The target is a GTP binding protein from Yushanvirus.

Target sequence: MQEEFRIIIAGSRGFNVEQDFQFMCGWLDHLLRNKVAQGCRIIIICGKARGGDAAGETYAKLRGYDIEYYEPQWNIVTPDGKRVTNRRAGMERNEDMGRVANAAAVIWDGTSRGSEHMMRFMQREKKPVRVWRYLEGTLHSL

Starting minibinder: SEEEDKKAIAMLEDLISEIDKQYQKVKNAGKPSDEEKDRNFDQFMDLYNRFKEILRRFPNPSDEVKKLMKKAYAALKALLALMQQ

In silico complex, binder last:
């Protein structure tokens, strides 16, 4: 059986510039280089949010890596039958991802609370976390 | 304006010089350790963020400034390609 390596690729919602994506792919290739060389099955743990999460999904597809999806459970039914919004759904999804992943790569604008939560959870779990701190913006003038 | 162009040109020339210095450092260093590879990517991220800050600061560049922006971008791509060898 092939060894498996599960890595979260999580990011801020504003991460959507094509040039950033190209450089992000280079960074992720760098982070995964030894696991790829060892022949590991790479599994991208994806949270299905806009921006960095979507970029991670696209990266996985371009490299032919497997993807496991974790979607927040925003709507729950209480034991007494009431439908309520679960305001913790994003955090619970992040924690589920962190429990299965070996590591995380976080693309962070410096302010995203979701990205920060993921980084702190992985730190508490004593799991590696790597961060690309990026500036939002566009390269229209190119 | 002429003053904005002068400022943008100076900043871009400084950035291009730093990218070239890093390129030569990586090229001349031999096979990097994992720690050196990590440091090289950290430096790349810093240079790239400096480039993006210049683009944000000068959104309507003259043709001369735009030419330097393209040069800086090409230099960043070359640096990344070297780092991934």
């Amino acid at each position: 059986m092939q060894e498996e390596f599960r890595i979260i690729i999580a990011g801020s919602r504003g991460f959507n510039v094509e040039q950033d994506f190209q450089f992000m792919c280079g960074w992720l290739d760098h982070l995964l280089r030894n696991k790829v060389a060892q022949g590991c099955r790479i599994i991208i743990i994806c949270g299905k949010a806009r921006g960095g999460d979507a970029a991670g999904e696209t990266y996985a597809k371009l490299r032919g890596y497997d993807i496991e999806y974790y979607e927040p459970q925003w709507n729950i039914v209480t034991p007494d039958g009431k439908r309520v919004t679960n305001r913790r759904a994003g955090m619970e999804r992040n924690e589920d991802m962190g429990r299965v992943a070996n590591a995380a790569a976080v693309i962070w604008d410096g302010t995203s609370r979701g990205s920060e939560h993921m980084m702190r959870f992985m730190q508490r779990e004593k799991k590696p976390v790597r961060v690309w701190r990026y500036l939002e913006g566009t390269l229209h003038s190119l | 304006s002429e003053e904005e162009d002068k400022k943008a040109i100076a900043m871009l020339e400084d950035l291009i010089s730093e990218i070239d210095k890093q390129y030569q450092k990586v090229k001349n260093a031999g096979k990097p350790s994992d720690e050196e590879k990590d440091r090289n990517f950290d430096q790349f991220m810093d240079l790239y963020n400096r480039f993006k800050e210049i683009l944000r600061r000068f959104p309507n560049p003259s043709d001369e400034v735009k030419k330097l922006m393209k040069k800086a971008y090409a230099a960043l791509k070359a640096l990344l390609a070297l780092m991934q060898q």

All structures and outcomes here are computed predictions, and none has been confirmed by experiment.

## Candidate 1

Problem: Does combining F to N at position 41, N to Q at 49, K to R at 70 and Y to I at 73 give the binder better predicted affinity than the starting design has?

Solution: No, predicted affinity is poorer, so the starting design remains the current lead. Binder F41 lies against target G26, W27 and H30, whereas N41 reaches only H30. Binder Q49 loses the hydrogen bond to target R133's backbone and the contact with L135. Binder I73 keeps target Q19 but gives up F23, L139 and L142, and the new R70 finds no lasting partner. Reduced packing may explain the decline, but no single replacement can be blamed.

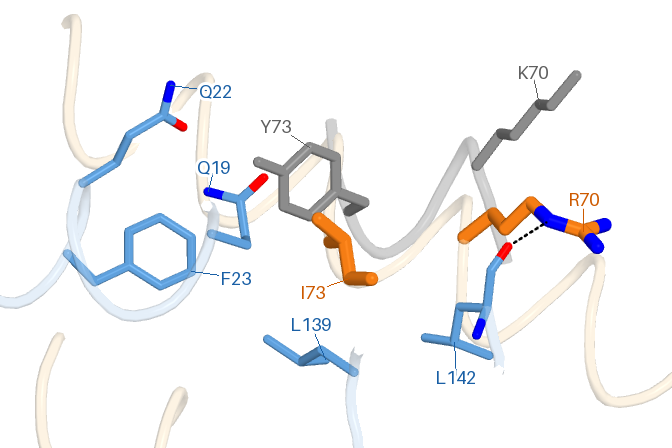
Y to I at 73 and K to R at 70 near target Q19, F23 and L142, with old side chains gray, new ones orange and target residues blue. In every panel, a dashed line is a polar contact in that particular model; the discussion ignores those that don't recur across predictions.

## Candidate 2

Problem: Does D to A at position 38 improve modelled binding?

Solution: No, modelled binding is far worse. Binder D38 hydrogen-bonds to target H30 and forms a salt bridge with target R130. Alanine's methyl group can do neither, and the variant has no reliable placement on the target. This suggests that the aspartate helps anchor the binder's second helix.

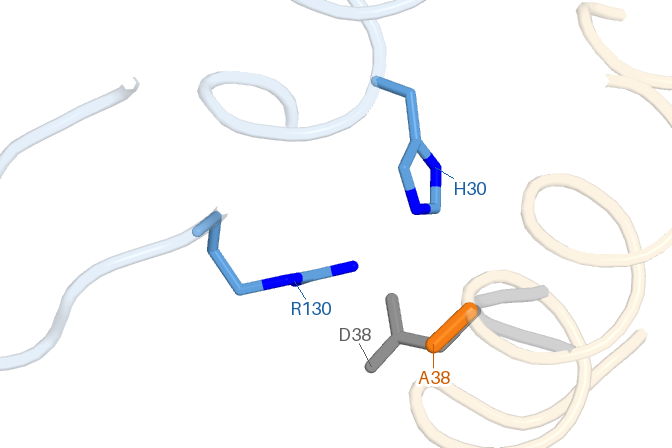
D to A at 38, overlaid on the current lead's pose beside target H30 and R130.

## Candidate 3

Problem: With D to M at position 38, is the binder predicted to be stronger or weaker than the current lead?

Solution: Much weaker, by prediction. How the binder docks is again uncertain. Methionine is longer than alanine but also uncharged, so extra reach apparently cannot replace the polar links to target H30 and R130.

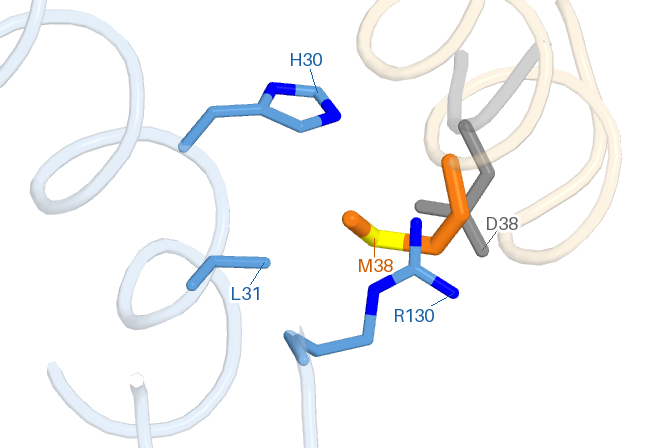
D to M at 38, with target H30, L31 and R130.

## Candidate 4

Problem: Is F to E at position 41 expected to make a stronger binder?

Solution: No, it is expected to be far weaker. The binder's ring covers target G26, W27 and H30, and with glutamate no dependable bound arrangement emerges. Burying a charge against this largely nonpolar patch probably costs too much, since the carboxylate must shed its water.

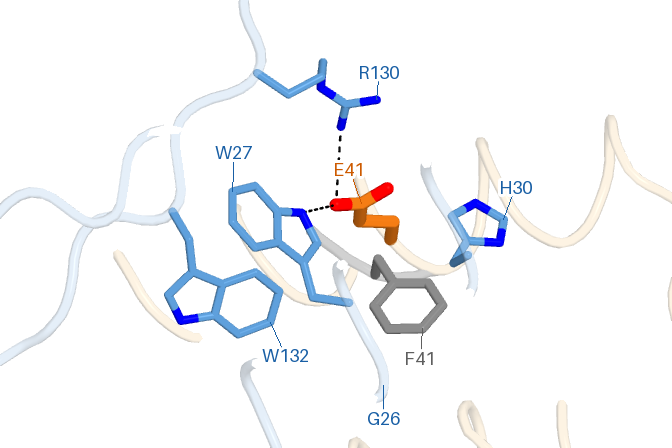
F to E at 41, with target G26, W27 and H30.

## Candidate 5

Problem: What is the call on Q to N at position 24: keep, cut or indifferent?

Solution: Indifferent; predicted binding is flat, and the replacement is not carried forward. Neither amide holds a contact with the target from this spot on the first helix. Binder K37 comes away from target H30 at no evident cost, so that contact seems dispensable.

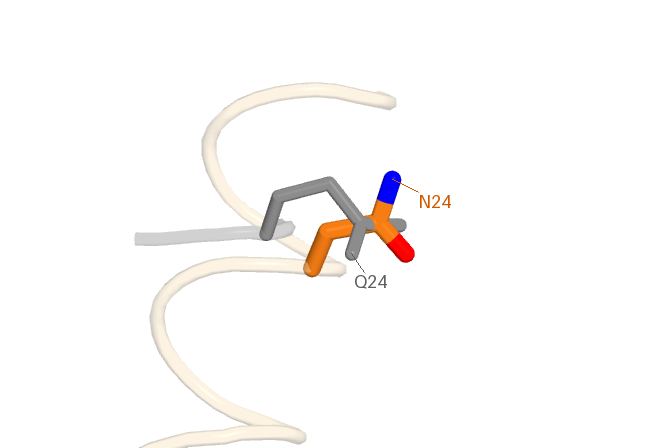
Q to N at 24, with no target residue near enough to draw.

## Candidate 6

Problem: Does F to P at position 44 give better computed affinity than the current lead has?

Solution: No, computed affinity is poorer. Binder F44 rests against target F23, which proline does not engage. Binder M45 and L76 pick up contacts with that ring without making up the difference. Proline also lacks a backbone hydrogen-bond donor, so strain in the second helix may matter alongside the lost packing.

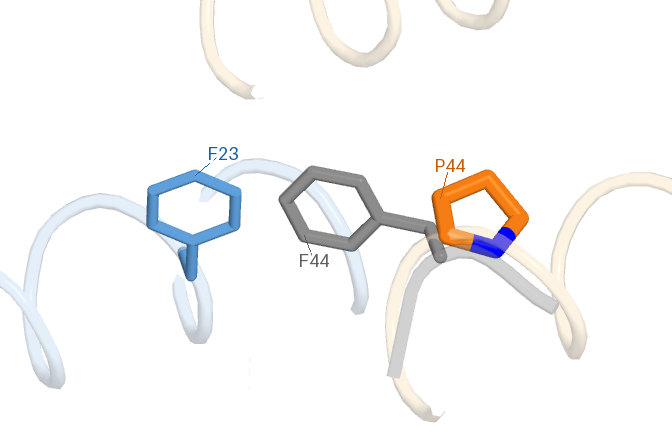
F to P at 44, with target F23.

## Candidate 7

Problem: Is T in place of the ring, F to T at position 41, predicted to improve binding?

Solution: No, predicted binding is worse. Like asparagine earlier, threonine keeps target H30 but loses G26 and W27. Nearby, binder D38 switches its salt bridge from target R130 to R33, and binder Y48 stops packing against target D20. A short, polar side chain seems unable to cover the target's tryptophan.

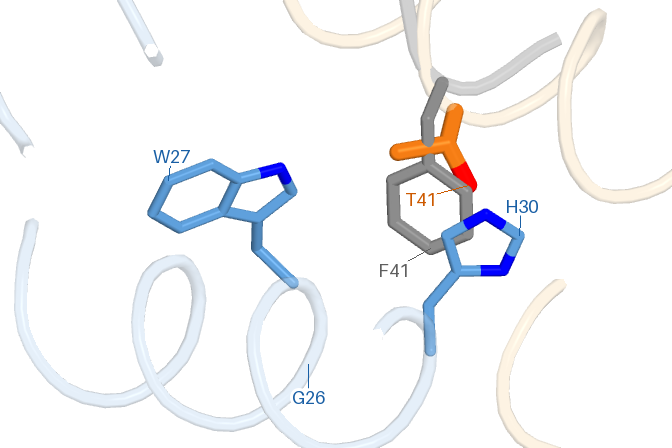
F to T at 41, with target G26, W27 and H30.

## Candidate 8

Problem: Does Q to L at position 84 make the modelled binder stronger or weaker?

Solution: Neither; modelled binding is about on par with the current lead, which stays. Near the end of the third helix, binder Q84 only grazes target G26 and D29. Leucine settles against G26, and binder K70 gains contact with target L142, but these peripheral additions appear to count for little.

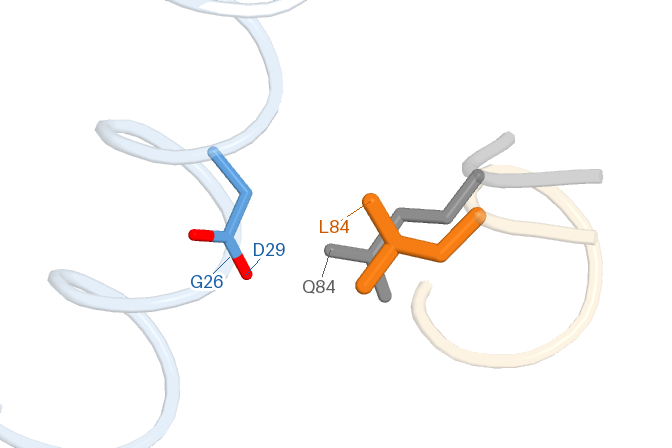
Q to L at 84, with target G26 and D29.

## Candidate 9

Problem: Is the variant with Y to V at position 73 a stronger predicted binder?

Solution: No, it is predicted to be equivalent and is not adopted. On the third helix, binder Y73 spans target Q19, F23, L139 and L142, while valine retains only Q19. Neighbours may compensate: binder M69 meets target L142, binder L76 meets target F23, and binder K52 hydrogen-bonds to target G137's backbone. The tyrosine ring therefore looks nonessential.

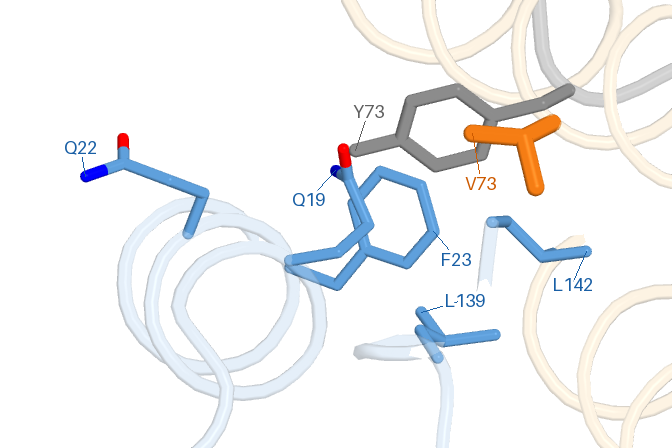
Y to V at 73, with target Q19, F23, L139 and L142.

## Candidate 10

Problem: Keep, cut or indifferent for K to L at position 52?

Solution: Cut; computed binding worsens. Binder K52, on the second helix, forms a salt bridge with target D20 and a hydrogen bond to target L135's backbone. Leucine touches target L135 and T138 but can make neither polar link. Other contacts also shift, though the likeliest reading is that nonpolar packing cannot repay the loss of a well-placed positive charge.

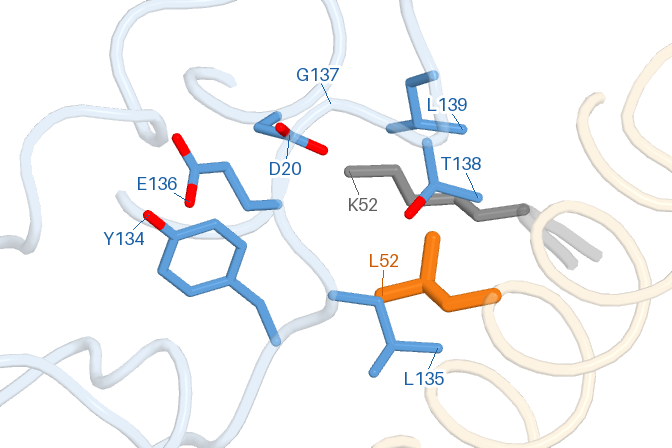
K to L at 52, with target D20, L135, G137 and T138.

## Candidate 11

Problem: Do D to A at position 34, D to L at 38, N to Q at 49 and P to A at 61 together give better predicted affinity?

Solution: No, predicted affinity is far poorer. In the current lead, binder D34 pairs with target R33, binder D38 with target H30 and R130, and binder N49 with target R133's backbone. Binder P61 sits in a loop outside the interface. The variant cannot be placed with confidence, so its contacts are unknown. Losing D38 could suffice, given the earlier candidates, but the effects cannot be separated here.

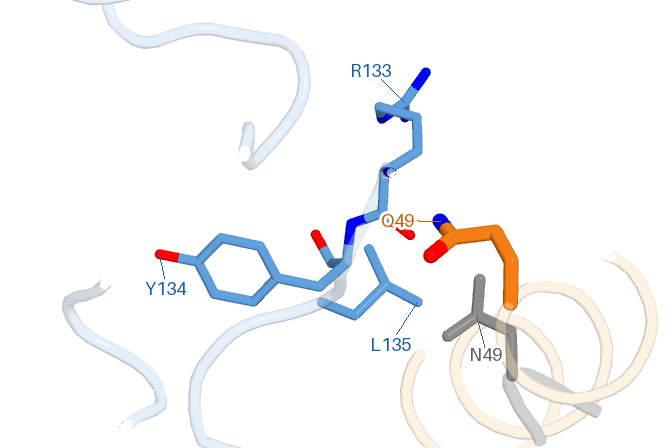
N to Q at 49, with target R133, Y134 and L135.

## Candidate 12

Problem: Does L to I at position 55 make the design bind better in the model?

Solution: Yes, modelled binding goes up, and this becomes the current lead. Both side chains lean on target L139 from the second helix, and binder K52 adds a hydrogen bond to target G137's backbone. Isoleucine branches closer to the backbone and may fit this target loop better. The same bond appears without benefit in candidate 9, however, so the contacts do not fully explain the gain.

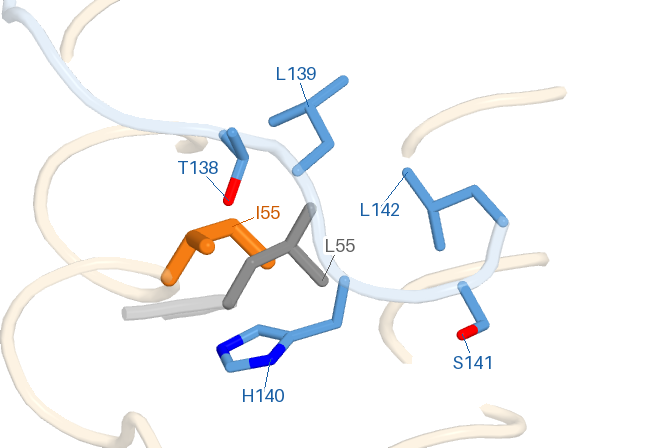
L to I at 55, with target T138, L139 and L142.

## Candidate 13

Problem: Is the binder expected to be stronger or weaker with Y to L at position 73?

Solution: Stronger, by prediction, so L73 joins I55 in the current lead. Leucine keeps target Q19 and F23 while releasing L139 and L142. Binder M69 takes up target L142, and binder K52's bond to target G137 disappears. Unlike valine or isoleucine here, leucine still reaches target F23, which may make it a good compromise between size and fit.

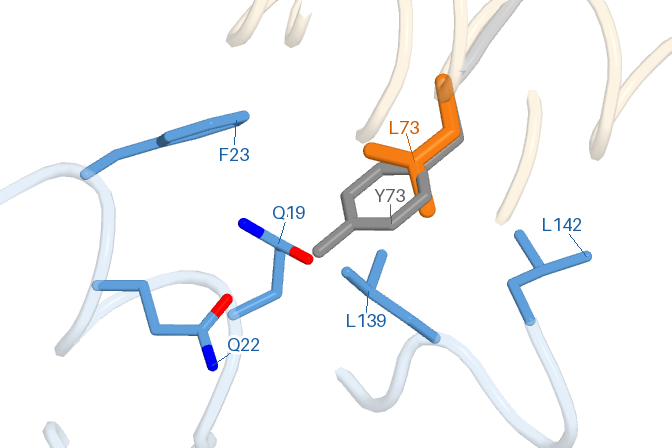
Y to L at 73, with target Q19, F23, L139 and L142.

## Candidate 14

Problem: Is a variant with K to A at position 37, F to M at 41, F to Q at 44 and K to R at 70 a stronger predicted binder?

Solution: Yes, it is predicted to be stronger, and all four replacements enter the current lead. Binder A37 removes a positive charge near target R33, plausibly easing repulsion. Binder M41, flexible and nonpolar, still covers target W27 and H30. Binder Q44 only brushes target F23, but binder M45 now meets that ring, and binder R70 lies against target L142. New hydrogen bonds join binder Y48 to target D20's backbone and binder N49 to target W132. The gain belongs to the group, since no replacement is tested alone.

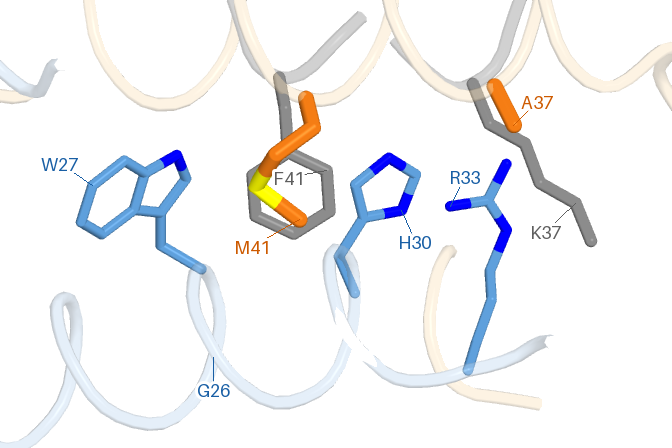
F to M at 41 and K to A at 37, with target G26, W27, H30 and R33.

## Candidate 15

Problem: On this current lead, what is the call on D to A at position 38: keep, cut or indifferent?

Solution: Cut; predicted binding worsens. Binder D38 now pairs with target R33 while still hydrogen-bonding to target H30. Alanine loses both bonds and scarcely reaches the histidine, and closer contact between binder Q44 and target F23 does not offset this. The penalty is smaller than in candidate 2, perhaps because the surrounding interface now holds together better.

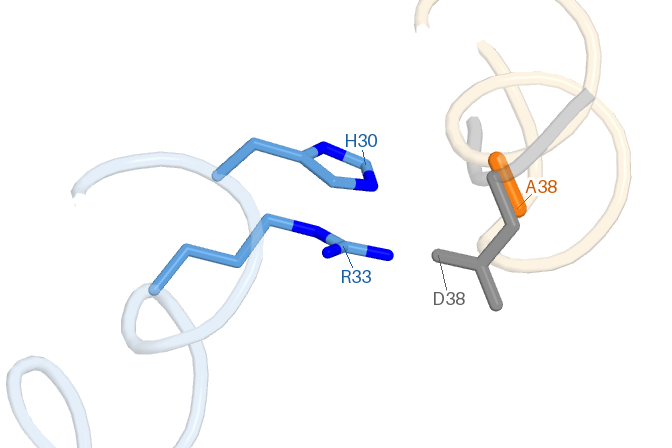
D to A at 38, with target H30 and R33.

## Candidate 16

Problem: Does D to I at position 38 give better modelled affinity than the current lead has?

Solution: No, modelled affinity is far poorer. Isoleucine forfeits the bonds to target H30 and R33, only skimming H30 and R130. Binder A37's backbone gains a hydrogen bond to target H30, but binder N49 loses its bond to target W132. A branched, greasy side chain seems badly matched to these polar neighbours.

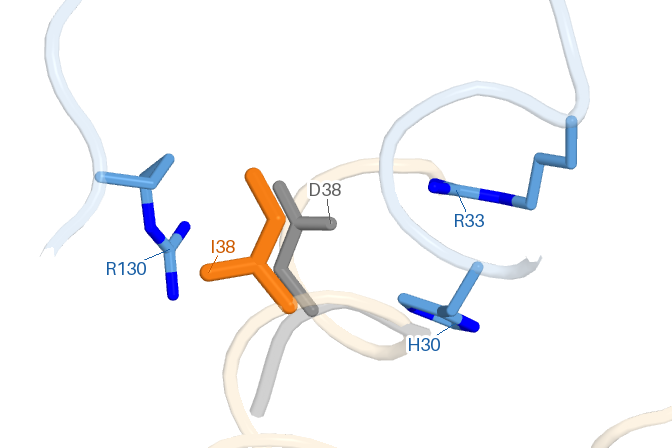
D to I at 38, with target H30, R33 and R130.

## Candidate 17

Problem: Does D to Y at position 38 raise computed binding?

Solution: No, it is computed to bind worse. Tyrosine stretches to target L31 and R130, and binder A37's backbone again bonds to target H30, but aspartate's hydrogen bond and salt bridge are gone. Added surface is apparently worth less here than complementary charge.

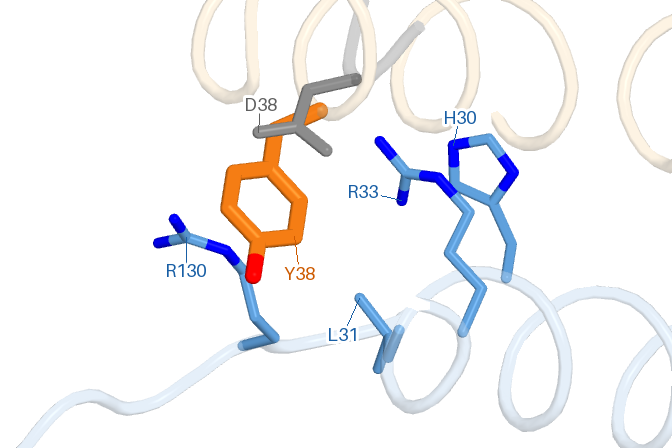
D to Y at 38, with target H30, L31, R33 and R130.

## Candidate 18

Problem: With F to Y at position 58, is predicted binding stronger or weaker?

Solution: Neither; it is predicted to be about level, and the current lead is unchanged. Neither ring engages the target steadily from this binder loop. A salt bridge appears between binder D42 and target R130, with no evident benefit.

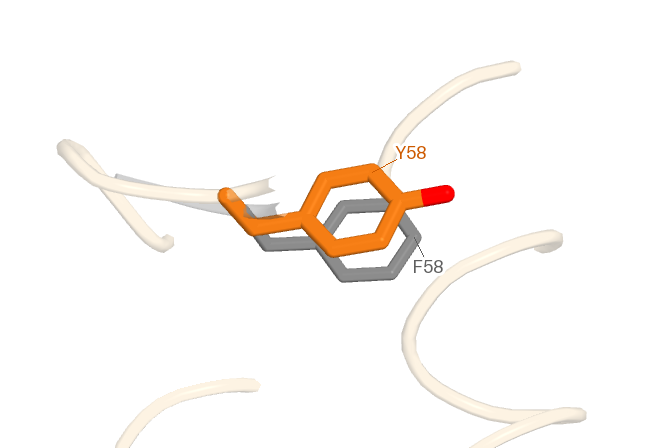
F to Y at 58, with no target residue near enough to draw.

## What the predictions favor

The best design overall is candidate 14, which is predicted to bind far better than the starting design and carries A37, M41, Q44, I55, R70 and L73.

Final sequence: SEEEDKKAIAMLEDLISEIDKQYQKVKNAGKPSDEEADRNMDQQMDLYNRFKEIIRRFPNPSDEVKKLMRKALAALKALLALMQQ

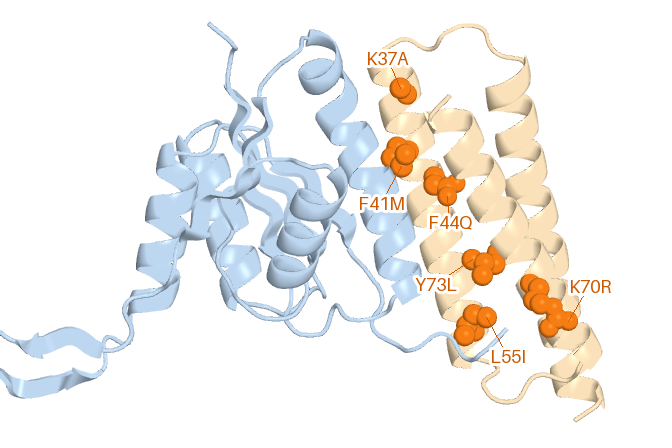
The whole final complex, with the target pale blue, the binder pale orange and side chains that differ from the start as orange spheres.

The predictions favor a nonpolar core flanked by polar anchors, mostly on the binder's second helix. At one end, binder D34 and D38 pair with target R33, and D38 also bonds to target H30. Aspartate outperforms every alternative tried at 38. At the other end, binder Y48 and K52 engage target D20, while binder N49 bonds to target W132 and the backbone of R133.

Between these anchors, binder position 41 appears to need a sizeable nonpolar side chain, phenylalanine or methionine, against target W27. Binder M45, L73, L76, K77 and L80 surround target F23, with leucine the best residue tried at 73. Isoleucine is preferred to leucine at binder position 55, facing target L139, and binder M69 and R70 cover target L142.

The predictions argue against removing the charge at binder position 38 or 52, placing an acidic or short polar residue at 41, and putting proline into the helix at 44. Avoiding a positive charge beside target R33 may also help, though that evidence comes only from a combined change.